# Fitting an antibody to the ACB domain of ACBD5

The surface this antibody Fv covered was a loop bearing a phenylalanine and a tryptophan, the helix that follows it, and the edge of a second helix. It belongs to the ACB domain of bovine acyl-CoA-binding domain-containing protein 5 (ACBD5). Plausible as they may seem, all the structures and binding effects here were predicted, not measured.

Target sequence: HETRFEAAVKVIQSLPKNGSFQPTNEMMLKFYSFYKQATEGPCKLSKPGFWDPVGRYKWDAWSSLGDMTKEEAMIAYVEEMKKILETMPM

Starting antibody: VH: EVQLVQSGAEVKKPGSSVKVSCKASGYTFNDDTEHWVRQAPGQGLEWIGEILALASITKYNQKFKDRATLTVDKSTSTAYMELSSLRSEDTAVYYCARIENSGDSISTIVWGQGTLVTVSS VL: DIQMTQSPSSVSASVGDRVTITCKASQSIDDELAWYQQKPGKSPKLLIYKTGNLASGVPSRFSDSGSGTDFTLTISSLQPEDFATYFCQQMLENPITFGGGTKVEIK

Predicted complex (target, then binder):
Amino acid sequence: HETRFEAAVKVIQSLPKNGSFQPTNEMMLKFYSFYKQATEGPCKLSKPGFWDPVGRYKWDAWSSLGDMTKEEAMIAYVEEMKKILETMPM
Amino acid sequence: EVQLVQSGAEVKKPGSSVKVSCKASGYTFNDDTEHWVRQAPGQGLEWIGEILALASITKYNQKFKDRATLTVDKSTSTAYMELSSLRSEDTAVYYCARIENSGDSISTIVWGQGTLVTVSS
Amino acid sequence: DIQMTQSPSSVSASVGDRVTITCKASQSIDDELAWYQQKPGKSPKLLIYKTGNLASGVPSRFSDSGSGTDFTLTISSLQPEDFATYFCQQMLENPITFGGGTKVEIK
Repeated sequence: HETRFEAAVKVIQSLPKNGSFQPTNEMMLKFYSFYKQATEGPCKLSKPGFWDPVGRYKWDAWSSLGDMTKEEAMIAYVEEMKKILETMPM
Repeated sequence: EVQLVQSGAEVKKPGSSVKVSCKASGYTFNDDTEHWVRQAPGQGLEWIGEILALASITKYNQKFKDRATLTVDKSTSTAYMELSSLRSEDTAVYYCARIENSGDSISTIVWGQGTLVTVSS
Repeated sequence: DIQMTQSPSSVSASVGDRVTITCKASQSIDDELAWYQQKPGKSPKLLIYKTGNLASGVPSRFSDSGSGTDFTLTISSLQPEDFATYFCQQMLENPITFGGGTKVEIK
């Protein structure tokens, strides 16, 4: 699980640099949430203030995963990567 | 100095759609949100939703989720709110607003001048 | 959704009067509350955010207090330019919700 997860993280990090595929910011936010859950577990941070909307969006995405285990988050990251790679925009 | 200038008033028939624009000047779009709020005549304020401008990530009040669409055009620094399937109770002044902050605090909130949308048969 | 209940709906007051407006949240919002002033035909203007933080350019006669569910806006000495409608807004979570408004009128 961890080895597949680490490989998937490297693949996703390289996607913004590839000319043929541009993931949406909503997709990247989902990967961010799974990454944080997989590496740090459930969100324990306080909700950021109204004036930090980027922080709030990241916090919402991470905290929405609830009690998802680190292993489940690793699996979710890999599965989401597979879905993205199977879908090629024209 | 940040200013938000909205499109002009509109008169619409029930069942149609309206698209209100909100052009920002005095700044380049950043990672802040554009909020949309409406106010029916003689009534309070109702939040429609928000869009994180550069990321184009949206959140909607559930009441409007199926009818409202928020978008941005980064090249013109213009935000748009489209509301479909209009009814007479959608008659209101529609505002855009954004937070202007300094570091980790708020300097002010900038509001557009408002756009009156009248829905009548 | 967090419902914001504002009272009174209107106040008749004279210049120099102390005016107090209350706002109650249906669940705790800690200190995540803002107050706005709106004059007829104009867009809202931020007065106070995150309870206790006066927005830039707002006169010191405006203050607020509260935590949890019960909040107040106070105008210590009402001025002619303060005749307007006032709204509270919770800043904690979506959907963003507002109080019903309090109209401050000249007596």

Antibody residues are marked VH or VL and numbered sequentially along each chain. Each mutant was built on the template, the best design so far, and compared with it.

## Around the target's aromatic loop

The first mutant, VH H35→I/K59→D/I99→W/D104→K, scored below the starting template. VH H35 had rested against target F50, VH I99 against F50 and W51, and VH K59 had formed a salt bridge with target D60. The mutant could not be placed reliably. Putting an acid opposite target D60 may have contributed, but any of the four changes could share the blame.

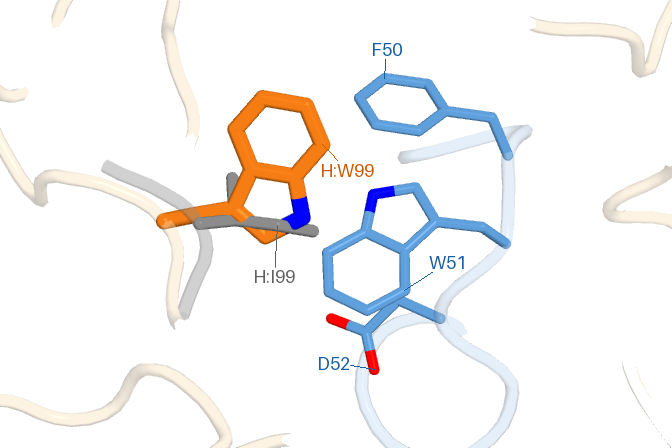
VH I99→W near target F50, W51 and D52, with the old binder overlaid on the new pose (old side chain gray, new orange, target blue). Each close-up shows one of several predicted models, with close polar atoms joined by dashes; the text counts only contacts that most of the models share.

VH T108→K with VL M91→Q left predicted affinity about level, and the template stayed. VH T108 had made no steady contact, while VL M91 had touched target F50 and hydrogen-bonded through its backbone to target R56. Backbone bonds can survive a side-chain swap, though the new pose was too uncertain to tell.

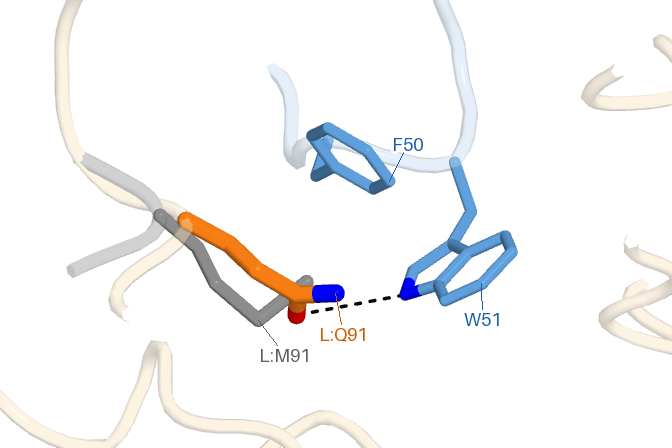
VL M91→Q beside target F50 and W51.

Predicted affinity fell with VH I99→F/D104→F. Of these two CDR-H3 residues, only I99 had steadily engaged the target. A rigid ring might fit against target F50 and W51 less easily than isoleucine, but no dependable structure showed this.

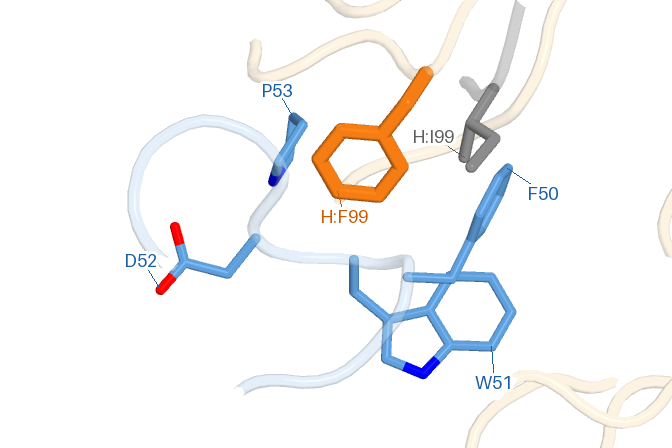
VH I99→F among target F50, W51, D52 and P53.

VH D104→G with VL E32→R was expected to hurt. VL E32 had grazed target R56, so the change reversed a charge near a positive patch. Repulsion was a reasonable guess, although the mutant's placement was unclear and glycine could also have loosened CDR-H3.

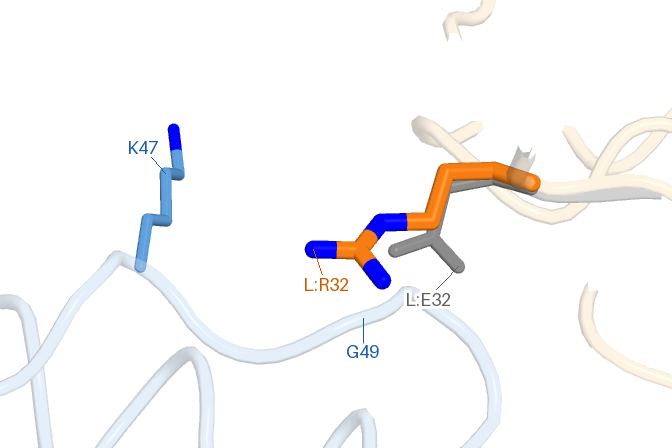
VL E32→R near target K47 and G49, with the old binder overlaid on the new pose.

Combining VH T58→Y with VL Y49→M/Q89→V/L92→D lowered predicted affinity. The framework residue VL Y49 had leaned on target W51, and the backbone of VL L92 had bonded to target K47 and R56. The other two positions had only brushed the surface. Losing a ring beside target W51 may have mattered, but there was no trustworthy pose to check.

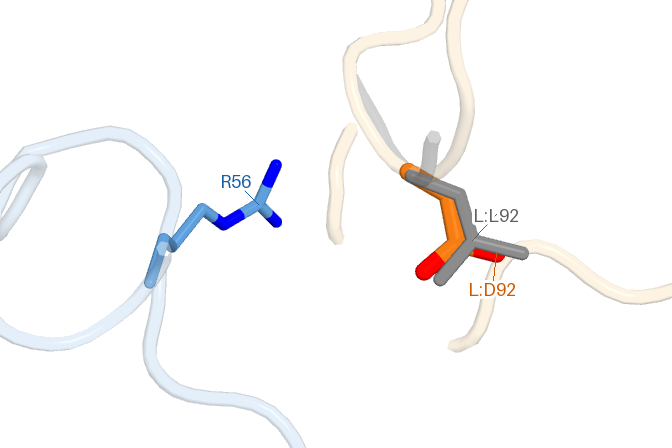
VL L92→D beside target R56.

## CDR-H1, CDR-H2 and the target's helices

VH T33→A/I99→V scored below the template. Both changes shortened contacting side chains: VH T33 had sat on target P53, and VH I99 on the target's aromatic pair. Looser packing was a possible cause, though the new arrangement remained unresolved.

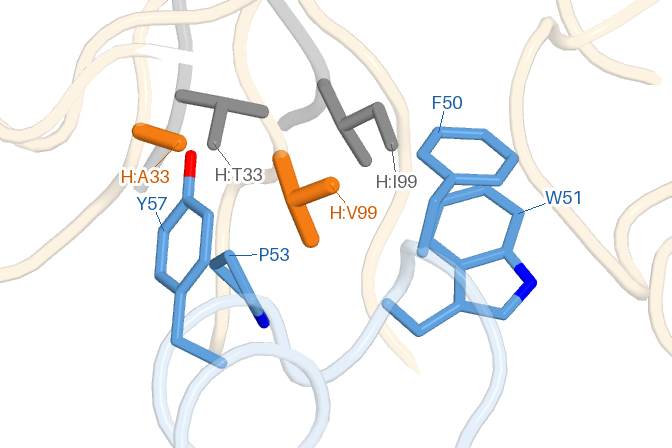
VH T33→A/I99→V with target F50, W51, P53 and Y57.

With VH T33→V/D104→Y, predicted affinity dropped. Valine kept the shape of the threonine facing target P53 but lacked its hydroxyl, and the uncertain model offered no explanation. Every mutant that replaced VH D104 had lost ground, though always alongside other changes.

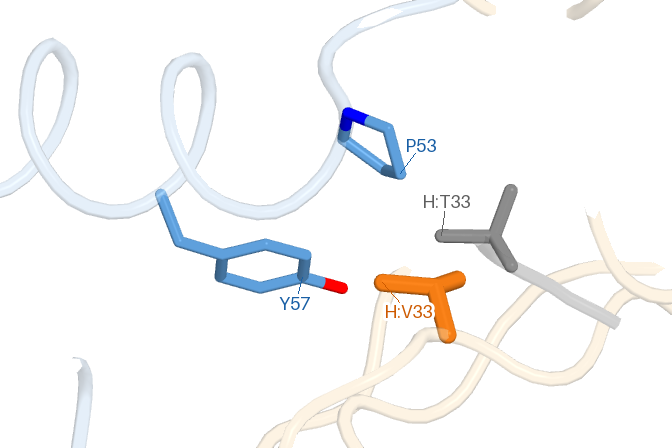
VH T33→V near target P53 and Y57.

The CDR-H2 pair VH A55→H/T58→F was expected to hurt binding. VH A55 had nestled against target N25 and bonded to it through the backbone, while VH T58 had skimmed target E26 and Y57. Without a reliable pose, neither new ring could be singled out.

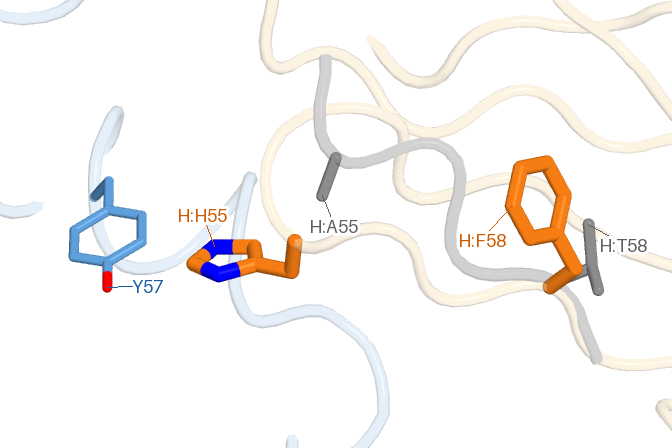
VH A55→H/T58→F near target Y57, with the old binder overlaid on the new pose.

Predicted affinity rose with VH A55→F and VL M91→Q, and this mutant became the template. VH F55 gave up alanine's backbone bond but spanned target N25, L29, V54, Y57 and K58, a patch between helices with ample nonpolar surface for a ring. VL Q91 kept methionine's contacts and added packing and a hydrogen bond to target W51. These gains apparently outweighed losses that included the salt bridge from VH K59 to target D60. The earlier neutral mutant containing VL Q91 pointed toward the phenylalanine, without isolating it.

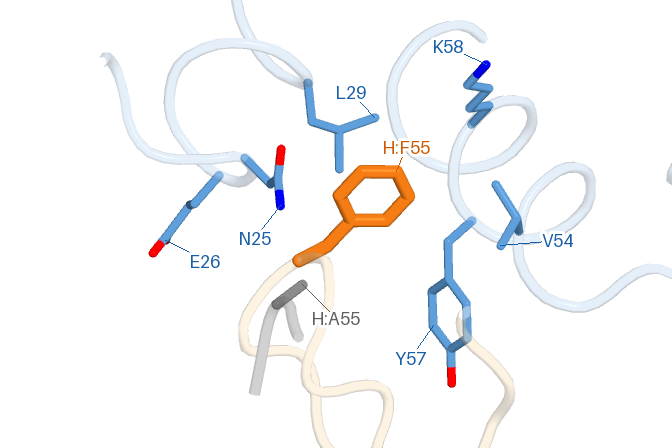
VH A55→F among target N25, E26, L29, V54, Y57 and K58, with the old binder overlaid on the new pose.

VH N30→D/I57→A scored about even with this template and was set aside. VH position 30 made no steady contact in either form, and alanine at VH 57 still reached target Y57, suggesting that isoleucine's bulk was dispensable. VH K59 regained its bridge to target D60 but also approached the like charge of target K47.

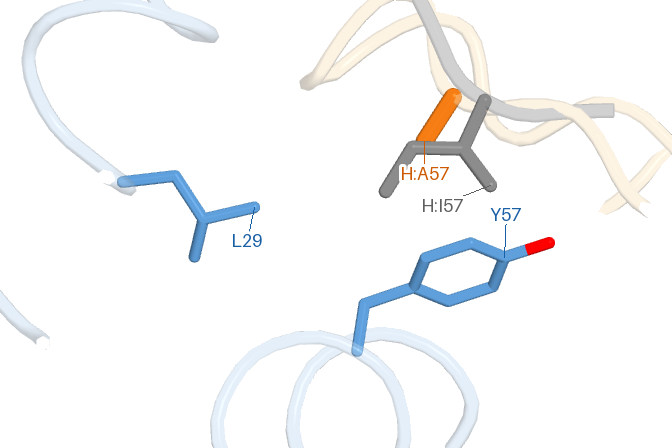
VH I57→A beside target L29 and Y57.

## Where CDR-H3 meets the light chain

VH E50→I/I99→W/I109→Y with VL E32→I made little difference to predicted affinity and was not kept. VH I50 traded a hydrogen bond to target Y57 for contact with target P53. VH W99 lay against target W51 and D52 instead of F50, W51 and P53, while VH Y109 lost isoleucine's hold on the aromatic pair. VL I32 settled against target G49. The antibody sat in a different pose, so the tie said little about how these residues would fit the old one.

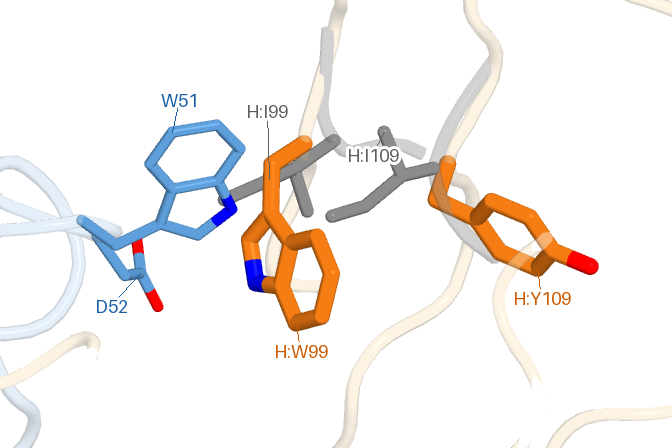
VH I99→W/I109→Y near target W51 and D52, with the old binder overlaid on the new pose.

VH T33→A/S56→N with VL E93→D/I96→W was expected to help, and all four changes entered the template. VL D93 formed a salt bridge with target K47, where glutamate had found no steady partner. VL W96 kept the contact with target F50 and extended to R56, whose flat charged group suits an aromatic face. Target R56 also gained a salt bridge to VH E50 while losing its bonds to the VL backbone. VH A33 still touched target P53, and VH N56 made no lasting contact. The light-chain changes offered the likeliest explanation, though neither was tested alone.

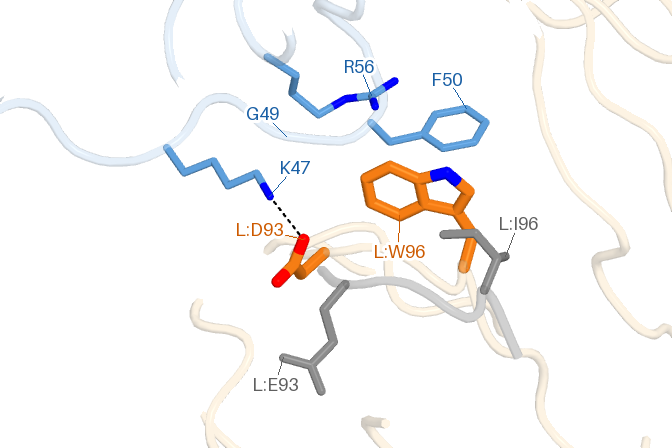
VL E93→D/I96→W with target K47, G49, F50 and R56.

Predicted affinity fell sharply with VH T108→K/I109→V. VH I109 had pressed against target F50 and W51, with VH T108 at the fringe of W51, and no convincing pose emerged afterward. Trimming that packing while adding a nearby charge may have been costly. Yet VH K108 and VH Y109 had each appeared in neutral mutants, so any such cost probably depended on context.

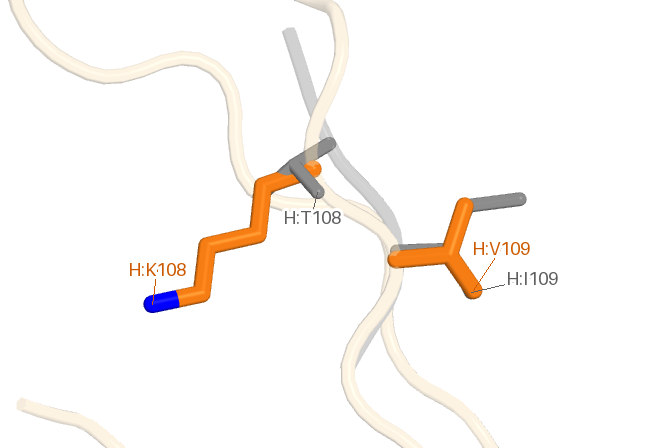
VH T108→K/I109→V, with the old binder overlaid on the new pose and no target residue near enough to draw.

## The helix face from target P53 to D60

VH L52→V/K59→L scored roughly level with the template, which was retained. VH L52 had covered target P53, V54 and Y57, whereas valine reached only P53. Leucine at VH 59 lost the contact with target Y57 and the bridge to D60. These thinner contacts did not explain the tie.

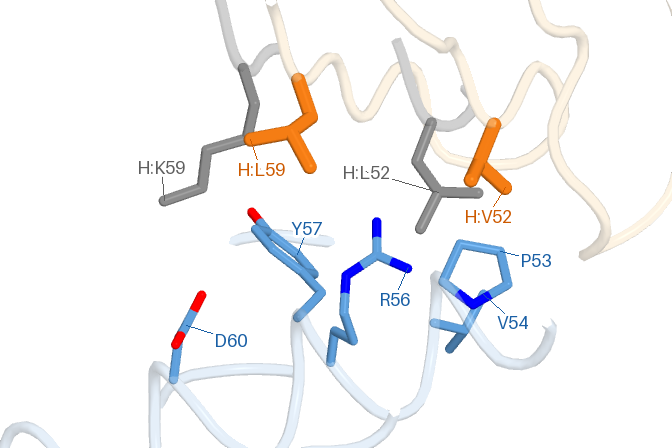
VH L52→V/K59→L with target P53, V54, R56, Y57 and D60.

VH D32→I/A33→I scored far below the template. VH A33 had fitted against target P53, which VH D32 only grazed. Two bulky, branched side chains may have crowded the proline or reshaped CDR-H1, but the complex was too poorly defined to say.

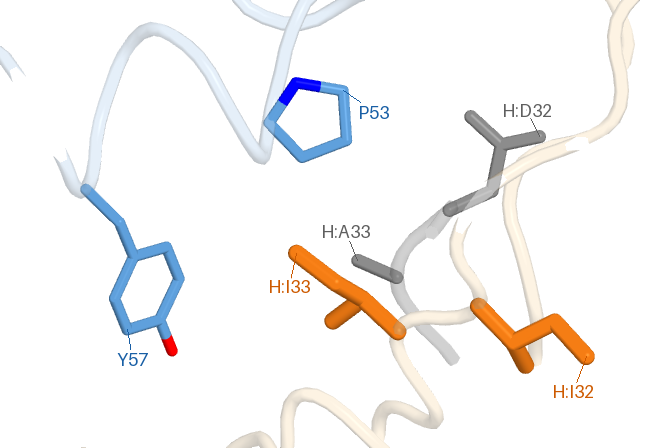
VH D32→I/A33→I near target P53 and Y57.

VH D31→K/I57→A raised predicted affinity, and both changes were kept. VH D31 had rested on target V54, while lysine only skimmed P53 and V54. VH A57 maintained contact with target Y57, and VH E50 now lay against that ring too. Since the same alanine had been part of a neutral mutant, the charge reversal or the newer template may have mattered, but the contacts left this open.

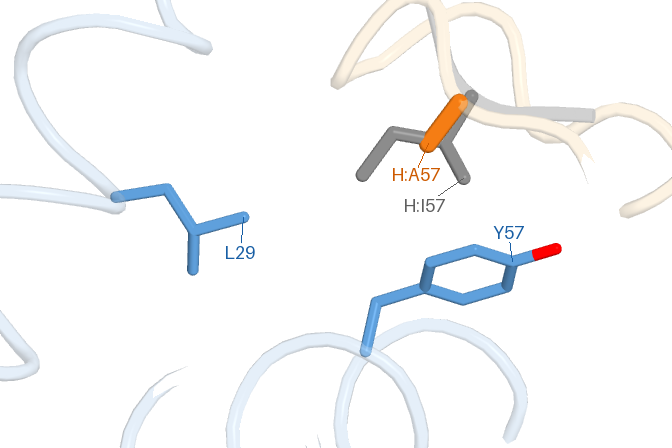
VH I57→A with target L29 and Y57.

## The whole interface

That mutant was the best design overall. It scored far above the start, with a moderately confident predicted interface, and carried VH D31→K/T33→A/A55→F/S56→N/I57→A and VL M91→Q/E93→D/I96→W.

Final antibody: VH: EVQLVQSGAEVKKPGSSVKVSCKASGYTFNKDAEHWVRQAPGQGLEWIGEILALFNATKYNQKFKDRATLTVDKSTSTAYMELSSLRSEDTAVYYCARIENSGDSISTIVWGQGTLVTVSS VL: DIQMTQSPSSVSASVGDRVTITCKASQSIDDELAWYQQKPGKSPKLLIYKTGNLASGVPSRFSDSGSGTDFTLTISSLQPEDFATYFCQQQLDNPWTFGGGTKVEIK

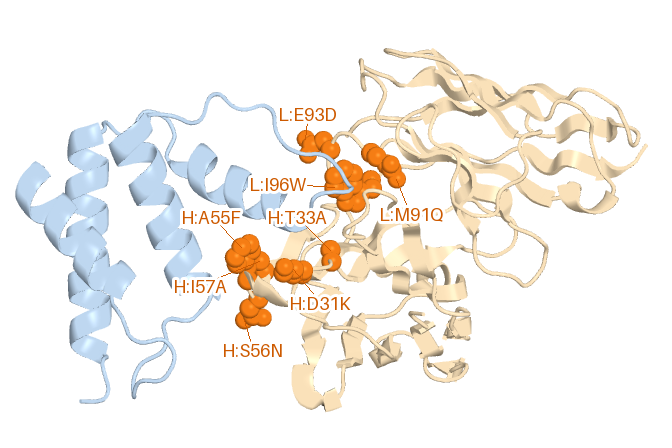
The final complex, with the target pale blue, the antibody pale orange and the side chains that differ from the start as orange spheres.

The predictions favored a binder that enclosed target F50 and W51. Aliphatic VH I99 and I109 shared that job with the rings of VH H35, VL Y49 and VL W96, while VL Q91 supplied hydrogen bonds. On the helices, they favored a nonpolar ring at VH 55 reaching between target L29 and Y57, and small side chains sufficed at VH 33 and 57. Acids at VL 93 and VH 50 complemented target K47 and R56, whereas the bridge to target D60 appeared optional.

The combinations most worth avoiding were paired isoleucines at VH 32 and 33, and lysine at VH 108 with valine at VH 109. No mutant replacing VH I99 or D104 scored above its template, nor did the one with arginine at VL 32. Because every mutant carried several changes, these predicted preferences were firmer for combinations than for single residues.